# Refining a minibinder against DNA polymerase III subunit psi

The target is DNA polymerase III subunit psi from Haemophilus influenzae.

Target sequence: MNRRDLLLQEMGISQWELYRPEVLQGSVGISVAENIRLITVSDENISSSPLLADVLLSLNLKKENCLCLNYDQIQHMECKQPIRYWLLSENSDQIDRTLPFCKQAEQVYRSPSWQQFQSNHQAKRALWQQIQQP

Starting binder sequence: LPPRAWISPDRRVITVRFMGSEFALERRSASRDTIIYVGEADLFGRVLDATVRNRYLSPDRLVMTLKLSGFEPHVFPFRKL

Backbone model:
């Protein structure tokens, strides 16, 4: 028991530990909910955008089927189901380094950064073409 | 680092360690054997809605369910140190 724990006990703060840690510990990452079908990866928060809702509709998905992550978060997730990944970045090296973390990937879509994507008709057309590929 | 929890003496605040991150949640409700805490978890630099449900089996044993938005619930059988 370290000095911090002793001080917390003196303050009346109770401490709780797993009593069967090896059975219930997460191993590598946290599990994505089973209803997630699309994961977006962007350093910008795109979750409230009407444009994202339009993309989801084109994939026959609802907002609750989408999880929006940044490039640090995707490194720590696990999933059991096939997932479509949409990676948005101006940096192609960032996208390439992220591909190994796209677990159970059904499809991987690539776009410029969210800022550029919003005003770029060719980027939107390119995304549509990627979605249509078998 | 294994998951751990610290609970204030009045049980109004819980601090949870999960995946190397620590975050504090505030009591939303309490019943006979169950206390629900809500708040936000900063996990790897992004803030997620978090709910913790503690169900007490005894004064020294509880089962905690941690729900982070977009992720499956995690269940921890905890004992008091």
């Amino acid at each position: 028991m370290n000095r911090r724990d002793l001080l917390l006990q003196e303050m009346g703060i109770s401490q709780w530990e797993l009593y069967r840690p090896e059975v219930l510990q997460g191993s590598v990452g946290i599990s994505v909910a089973e209803n997630i079908r699309l994961i977006t990866v962007s350093d910008e928060n795109i979750s409230s955008s009407p444009l994202l809702a339009d993309v989801l509709l084109s994939l026959n998905l609802k907002k609750e089927n989408c999880l929006c992550l940044n490039y640090d978060q995707i490194q720590h997730m696990e999933c059991k189901q096939p997932i479509r990944y949409w990676l948005l970045s101006e940096n192609s090296d960032q996208i390439d380094r992220t591909l190994p973390f796209c677990k159970q990937a059904e499809q991987v879509y690539r776009s410029p950064s969210w800022q550029q994507f919003q005003s770029n008709h060719q980027a939107k057309r390119a995304l549509w073409q990627q979605i249509q590929q078998p | 680092l294994p998951p751990r929890a610290w609970i204030s003496p009045d049980r109004r605040v819980i601090t949870v360690r999960f995946m190397g991150s620590e975050f504090a949640l505030e009591r939303r409700s309490a019943s006979r054997d169950t206390i629900i805490y809500v708040g936000e978890a900063d996990l790897f630099g992004r803030v997620l809605d978090a709910t913790v449900r503690n169900r007490y089996l005894s004064p020294d044993r509880l089962v905690m369910t941690l729900k982070l938005s977009g992720f499956e619930p995690h269940v921890f059988p905890f004992r008091k140190l």

All structures and binding outcomes here are a model's predictions, not measurements.

## The paired strands and the binder's loops

In trial 1, I7W+P77L is predicted to bind far worse than the parent sequence, meaning the best design so far, here the starting one. Binder I7 and P77 make backbone hydrogen bonds to target S14 and Y19, and pack against target W16 and Y19, respectively. The mutant cannot be placed reliably, so the cause is unclear.

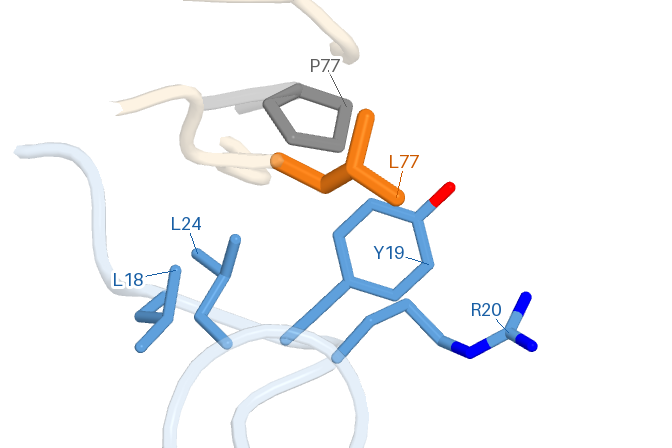
P77L near target L18, Y19 and R20, with the old side chain gray, the new one orange and target residues blue. The close-ups each come from a single predicted structure, whose polar contacts are dashed; the text follows the consensus of the predictions, so the two can differ.

Trial 2, P77I+F78V, is predicted to be damaging. Binder I77 keeps the backbone bond to target Y19 but packs against P21 instead. Binder V78 still meets target W16 and L18 but not E17, so valine may cover too little of this strand.

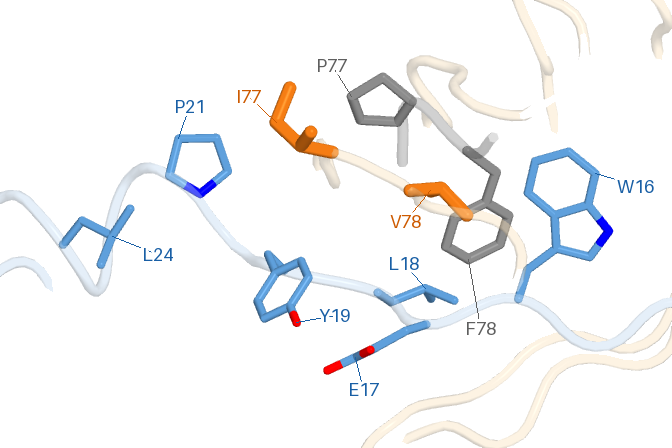
P77I+F78V beside target W16, L18, Y19 and P21.

F44M+R61V+E72V, in trial 3, is predicted to bind worse. In the parent sequence, binder F44 rests on target Q73 and H76, binder R61 on target Y19, and binder E72 bonds to the backbone of target S31 and E34. The mutant's placement is too uncertain to say which change matters.

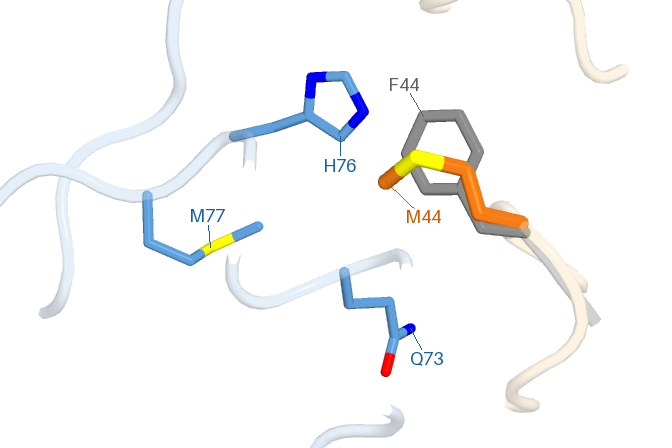
F44M near target Q73, H76 and M77.

Trial 4 makes F44T+R46N+H74Q, which is predicted to bind better and becomes the parent sequence. Binder position 44 exchanges packing on target Q73 and H76 for a hydrogen bond to N70. Binder N46 keeps the bond to the target's C68 backbone and packs there, while binder Q74 only grazes target I30. Short polar groups may suit this partly polar patch, though no mutation is tested alone.

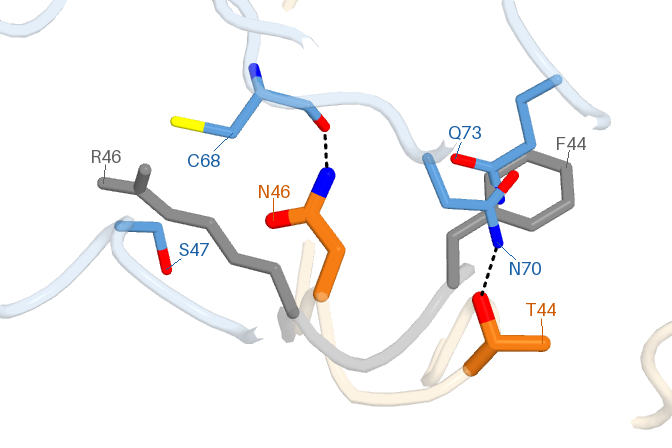
F44T and R46N near target C68, N70 and Q73, with the old binder overlaid on the new pose.

The prediction for trial 5, I7W+P77W, is worse binding. Binder W77 spreads over target Y19, P21, V23 and L24, but binder W7 loses its hydrogen bonds to target S14, and binder A5 its backbone bond to target W16. A bulky ring at position 7 plausibly disturbs the strand pairing.

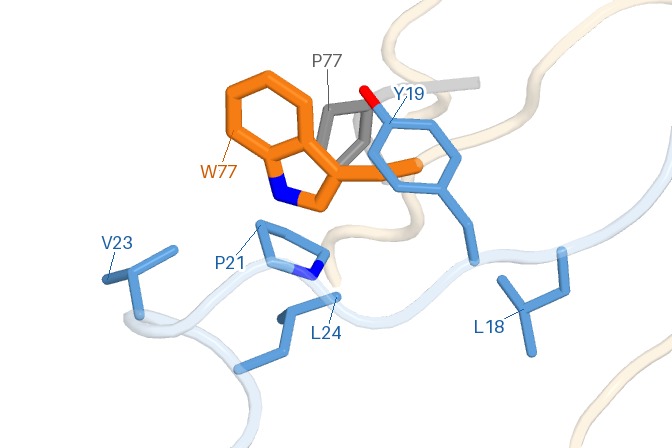
P77W beside target Y19, P21, V23 and L24.

Trial 6, N46R+F71L, is predicted to be tolerated, with about the same binding, and is not kept. Binder R46 bonds to the backbone of target S42 and E44 instead of C68. Binder L71 holds target I30 and M77 but loses L67, so gains and losses may cancel.

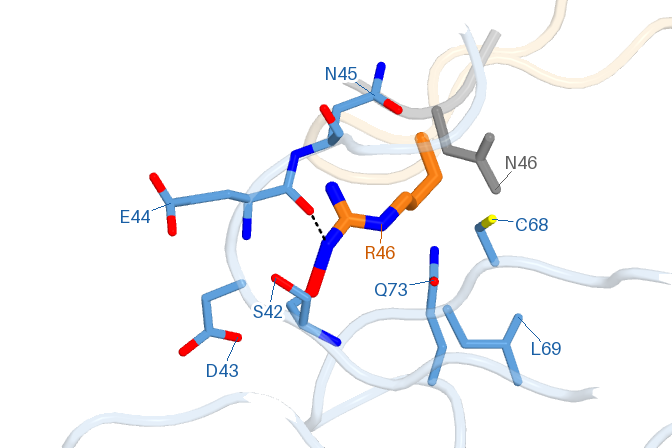
N46R among target S42, E44, N45 and C68.

With I7N+R61H+F76I, trial 7 is predicted to bind worse. Binder N7 hydrogen-bonds to target W16 rather than packing against it, and binder I76 scarcely reaches target L18. Binder H61 still meets target Y19. Poorer cover of the target's hydrophobic side chains is a likely cost.

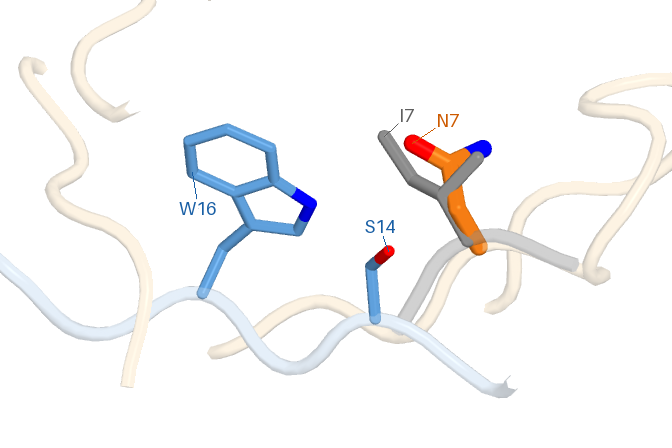
I7N next to target S14 and W16.

In trial 8, A5S+N46W is predicted to be damaging. Binder S5 preserves the backbone bond to target W16. Binder W46 reaches target S47, L52 and K63 but gives up the hydrogen bond to the C68 backbone. Touching more residues need not mean a better fit.

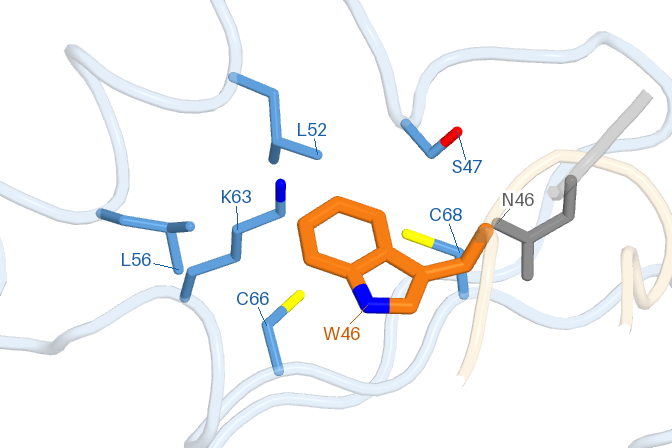
N46W among target S47, L52, K63 and C68.

## Around the target strand from Q15 to Y19

Trial 9, R61V+R79M+L81E, is predicted to bind far worse. It removes the salt bridge from binder R79 to target E17 and puts an acid at binder position 81, where leucine packs against that same glutamate. Repulsion is plausible, but there is no dependable model of the mutant complex to confirm it.

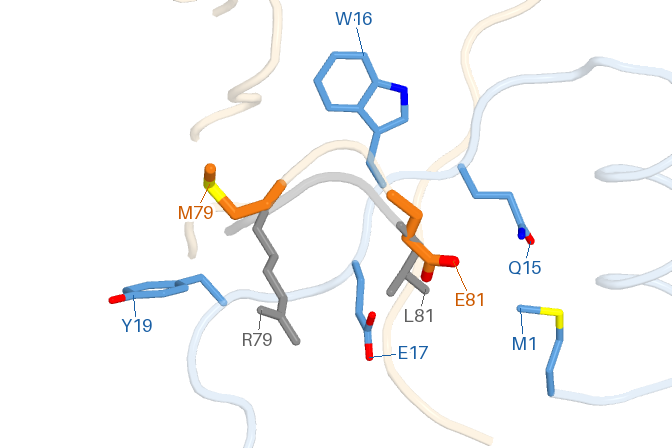
R79M and L81E near target Q15, E17 and Y19.

A30R+F78L is predicted to be advantageous in trial 10, and both mutations are carried forward. Binder L78 touches target W16, E17 and L18 just as phenylalanine does, and binder position 30 has no lasting contact before or after. The contacts do not explain the gain.

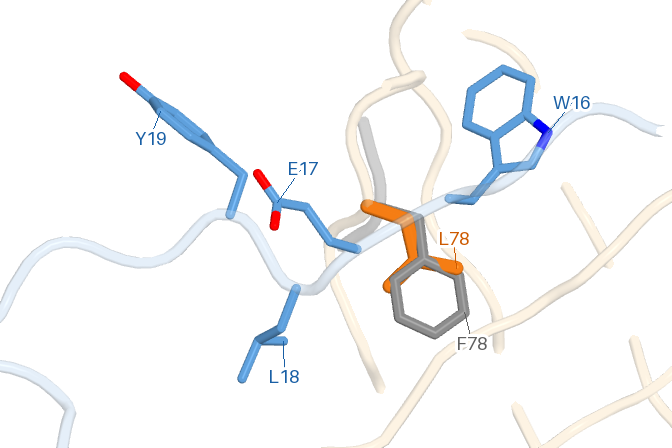
F78L against target W16, E17 and L18.

Trial 11, W6Q+R79F, leaves predicted binding about the same, and the parent sequence stays. Binder Q6 keeps target I13 but loses Q15. Binder F79 forfeits the salt bridge to target E17, yet retains the backbone bond and adds packing on target L18. That bridge therefore seems dispensable, at least in this combination.

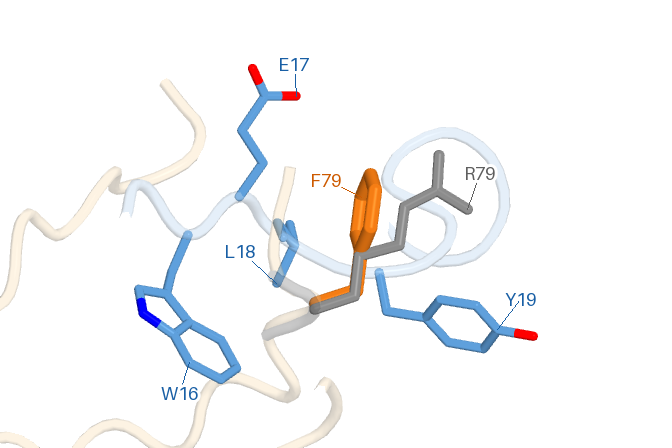
R79F beside target E17, L18 and Y19.

Worse binding is predicted for F18N+L81G in trial 12. Binder N18 loses the contact that phenylalanine makes with target I30. Binder G81 keeps its backbone bond to target Q15 but has no side chain to lay against Q15 and E17. Either loss of nonpolar packing could be responsible.

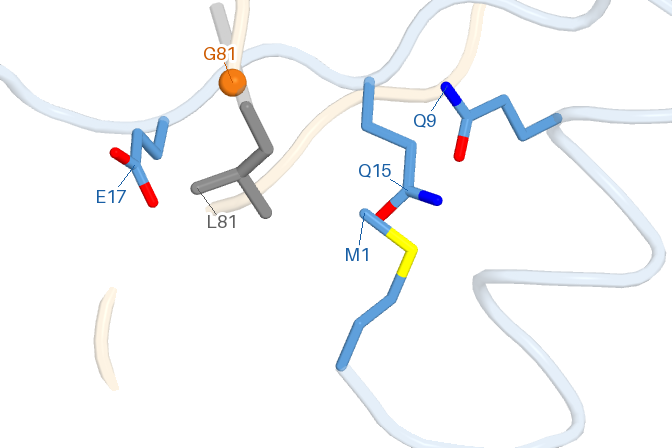
L81G near target Q15 and E17.

Trial 13 introduces R4W+M19S and is predicted to be severely damaging. Binder W4 lies against target Q15 and E17 without arginine's hydrogen bond and salt bridge. Binder M19 spans target I30, Q73 and M77, whereas serine merely brushes I30. Polar and hydrophobic contacts go together here, so their costs cannot be separated.

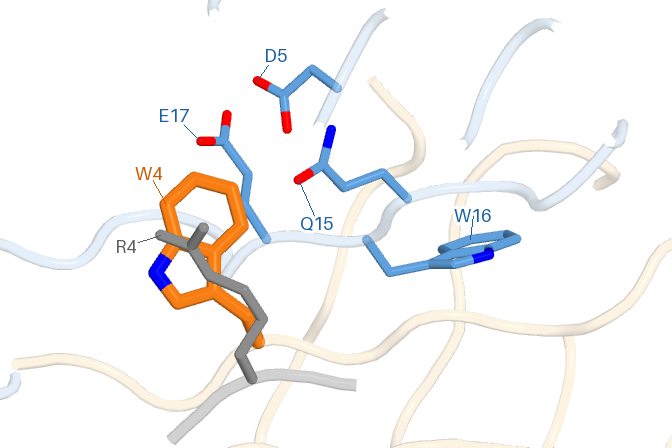
R4W near target D5, Q15 and E17.

## The loop contacts and the surroundings of target W16

Trial 14 applies N46R+F71L to the current parent sequence and is predicted to bind worse. Binder R46 bonds to the backbone of target S42, E44, C68 and L69, but binder L71 again loses target L67, and binder R61 and R79 slip off target Y19. The same pair is neutral in trial 6, so its effect appears to depend on the surrounding sequence.

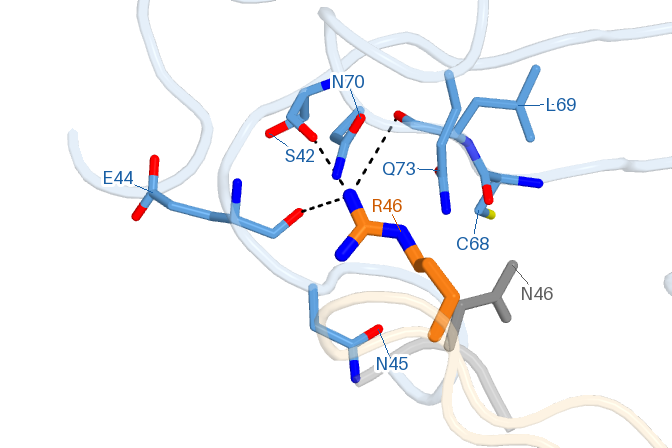
N46R among target S42, E44, C68 and L69.

In trial 15, E26R+L62K is predicted to bind better and gives the new parent sequence. Binder K62 packs against target W16 as leucine does, probably through its long aliphatic stem, and binder position 26 makes no stable contact either way. Elsewhere, binder P3 gains a backbone bond to target L18. Longer strand pairing or the added positive charge might help, but the mutated residues' own contacts offer no explanation.

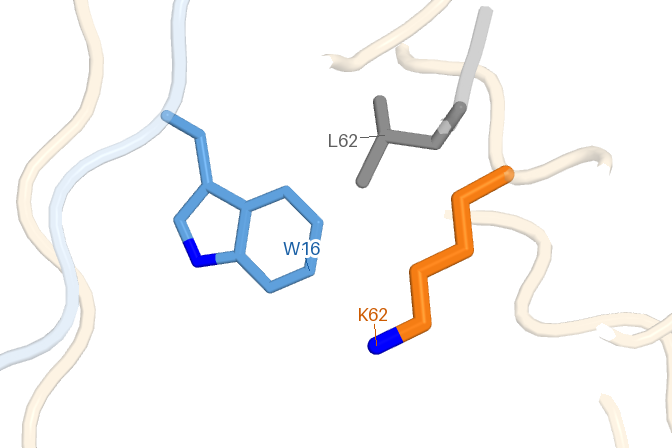
L62K beside target W16.

I7L+G70Y, trial 16, is predicted to be damaging. Binder Y70 keeps the backbone bond to target A33 and adds packing on I36 and L67. Binder L7, however, loses target W16 and part of its hydrogen bonding to S14, which suggests that isoleucine's shape matters as well as its hydrophobicity.

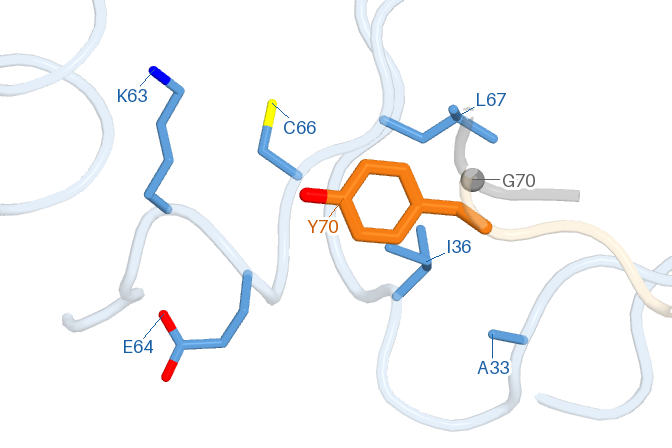
G70Y near target A33, I36 and L67.

For trial 17, E72R+P77I, predicted binding is far worse. In the parent sequence, binder E72 and P77 pair with the backbone of target S31 and Y19, respectively. The mutant finds no trustworthy position on the target, leaving the reason open.

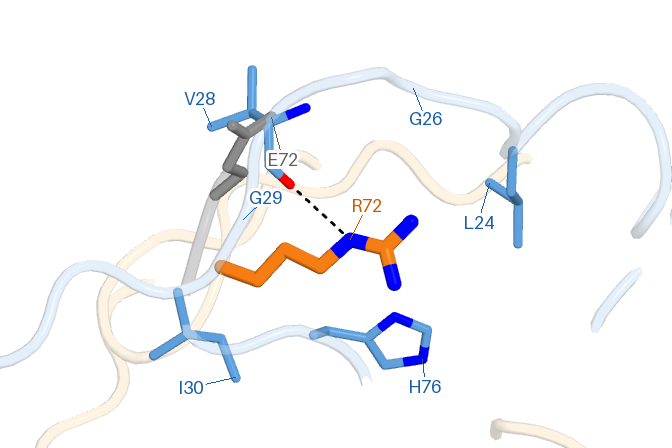
E72R near target L24, V28 and I30, with the old binder overlaid on the new pose.

Trial 18 combines I7E+F76L+K80R and is predicted to bind far worse. Binder E7 replaces packing on target W16 with a hydrogen bond, binder L76 loses target R20, and binder R80 adds a bond to target S14. Binder M64 and L66 also leave target L18. A charge beside the tryptophan and thinner cover of the leucine may both hurt.

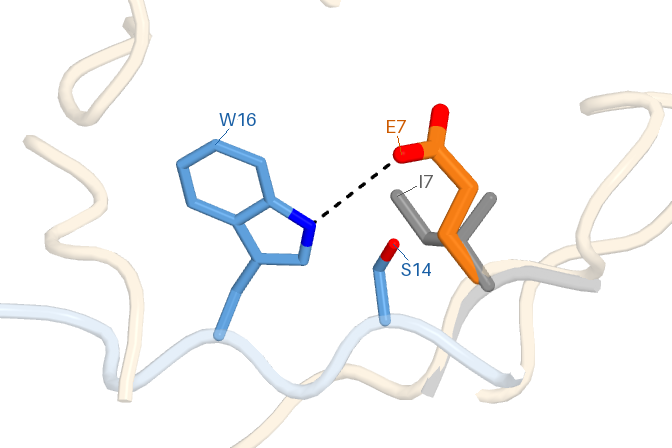
I7E next to target S14 and W16.

In trial 19, T44G+E72R is predicted to be damaging. Binder R72 forms a salt bridge with target E34 but stops packing on A33, while binder G44 lacks threonine's packing on target L69 and N70. Binder P3 also loses its backbone bond to target L18. The new charge pair apparently cannot offset these losses.

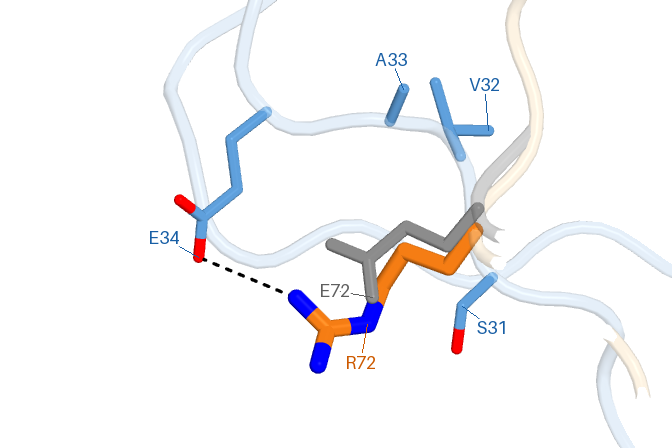
E72R beside target S31, A33 and E34.

## What the target wants from a binder

The best design comes from trial 15 and carries E26R+A30R+F44T+R46N+L62K+H74Q+F78L. It is predicted to bind far better than the start, and its interface is modelled with confidence.

Final binder sequence: LPPRAWISPDRRVITVRFMGSEFALRRRSRSRDTIIYVGEADLTGNVLDATVRNRYLSPDRKVMTLKLSGFEPQVFPLRKL

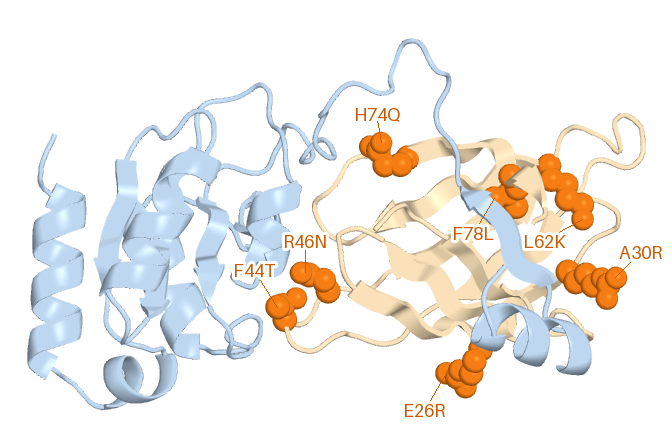
The final complex, with the target pale blue, the binder pale orange and side chains that differ from the start as orange spheres.

Because every trial changes several residues, preferences at single positions are inferences. The predictions favor backbone pairing along target S14 to Y19, supplied by binder P3, A5 and I7 on one side and P77, R79 and L81 on the other. They also favor nonpolar cover of target W16 and L18, from binder I7, F76, L78 and their neighbors, including lysines at 62 and 80. Every trial replacing binder I7 or P77 is predicted to bind worse, whereas leucine at 78 is part of an improved design.

Around target I30, the predictions favor keeping the large hydrophobic binder residues F18, M19 and F71, with binder G70 and E72 pairing to the nearby target backbone. Near target C68 and N70, they favor short polar side chains such as binder T44 and N46. Beside target Q15, they favor keeping binder R4 for hydrogen bonding and L81 for packing.

The changes to avoid are bulky or polar residues at binder position 7, an acid facing target E17, and cutting packing side chains down to glycine or serine. An added salt bridge or aromatic contact brings no predicted gain in these trials when existing pairing or packing is lost along with it.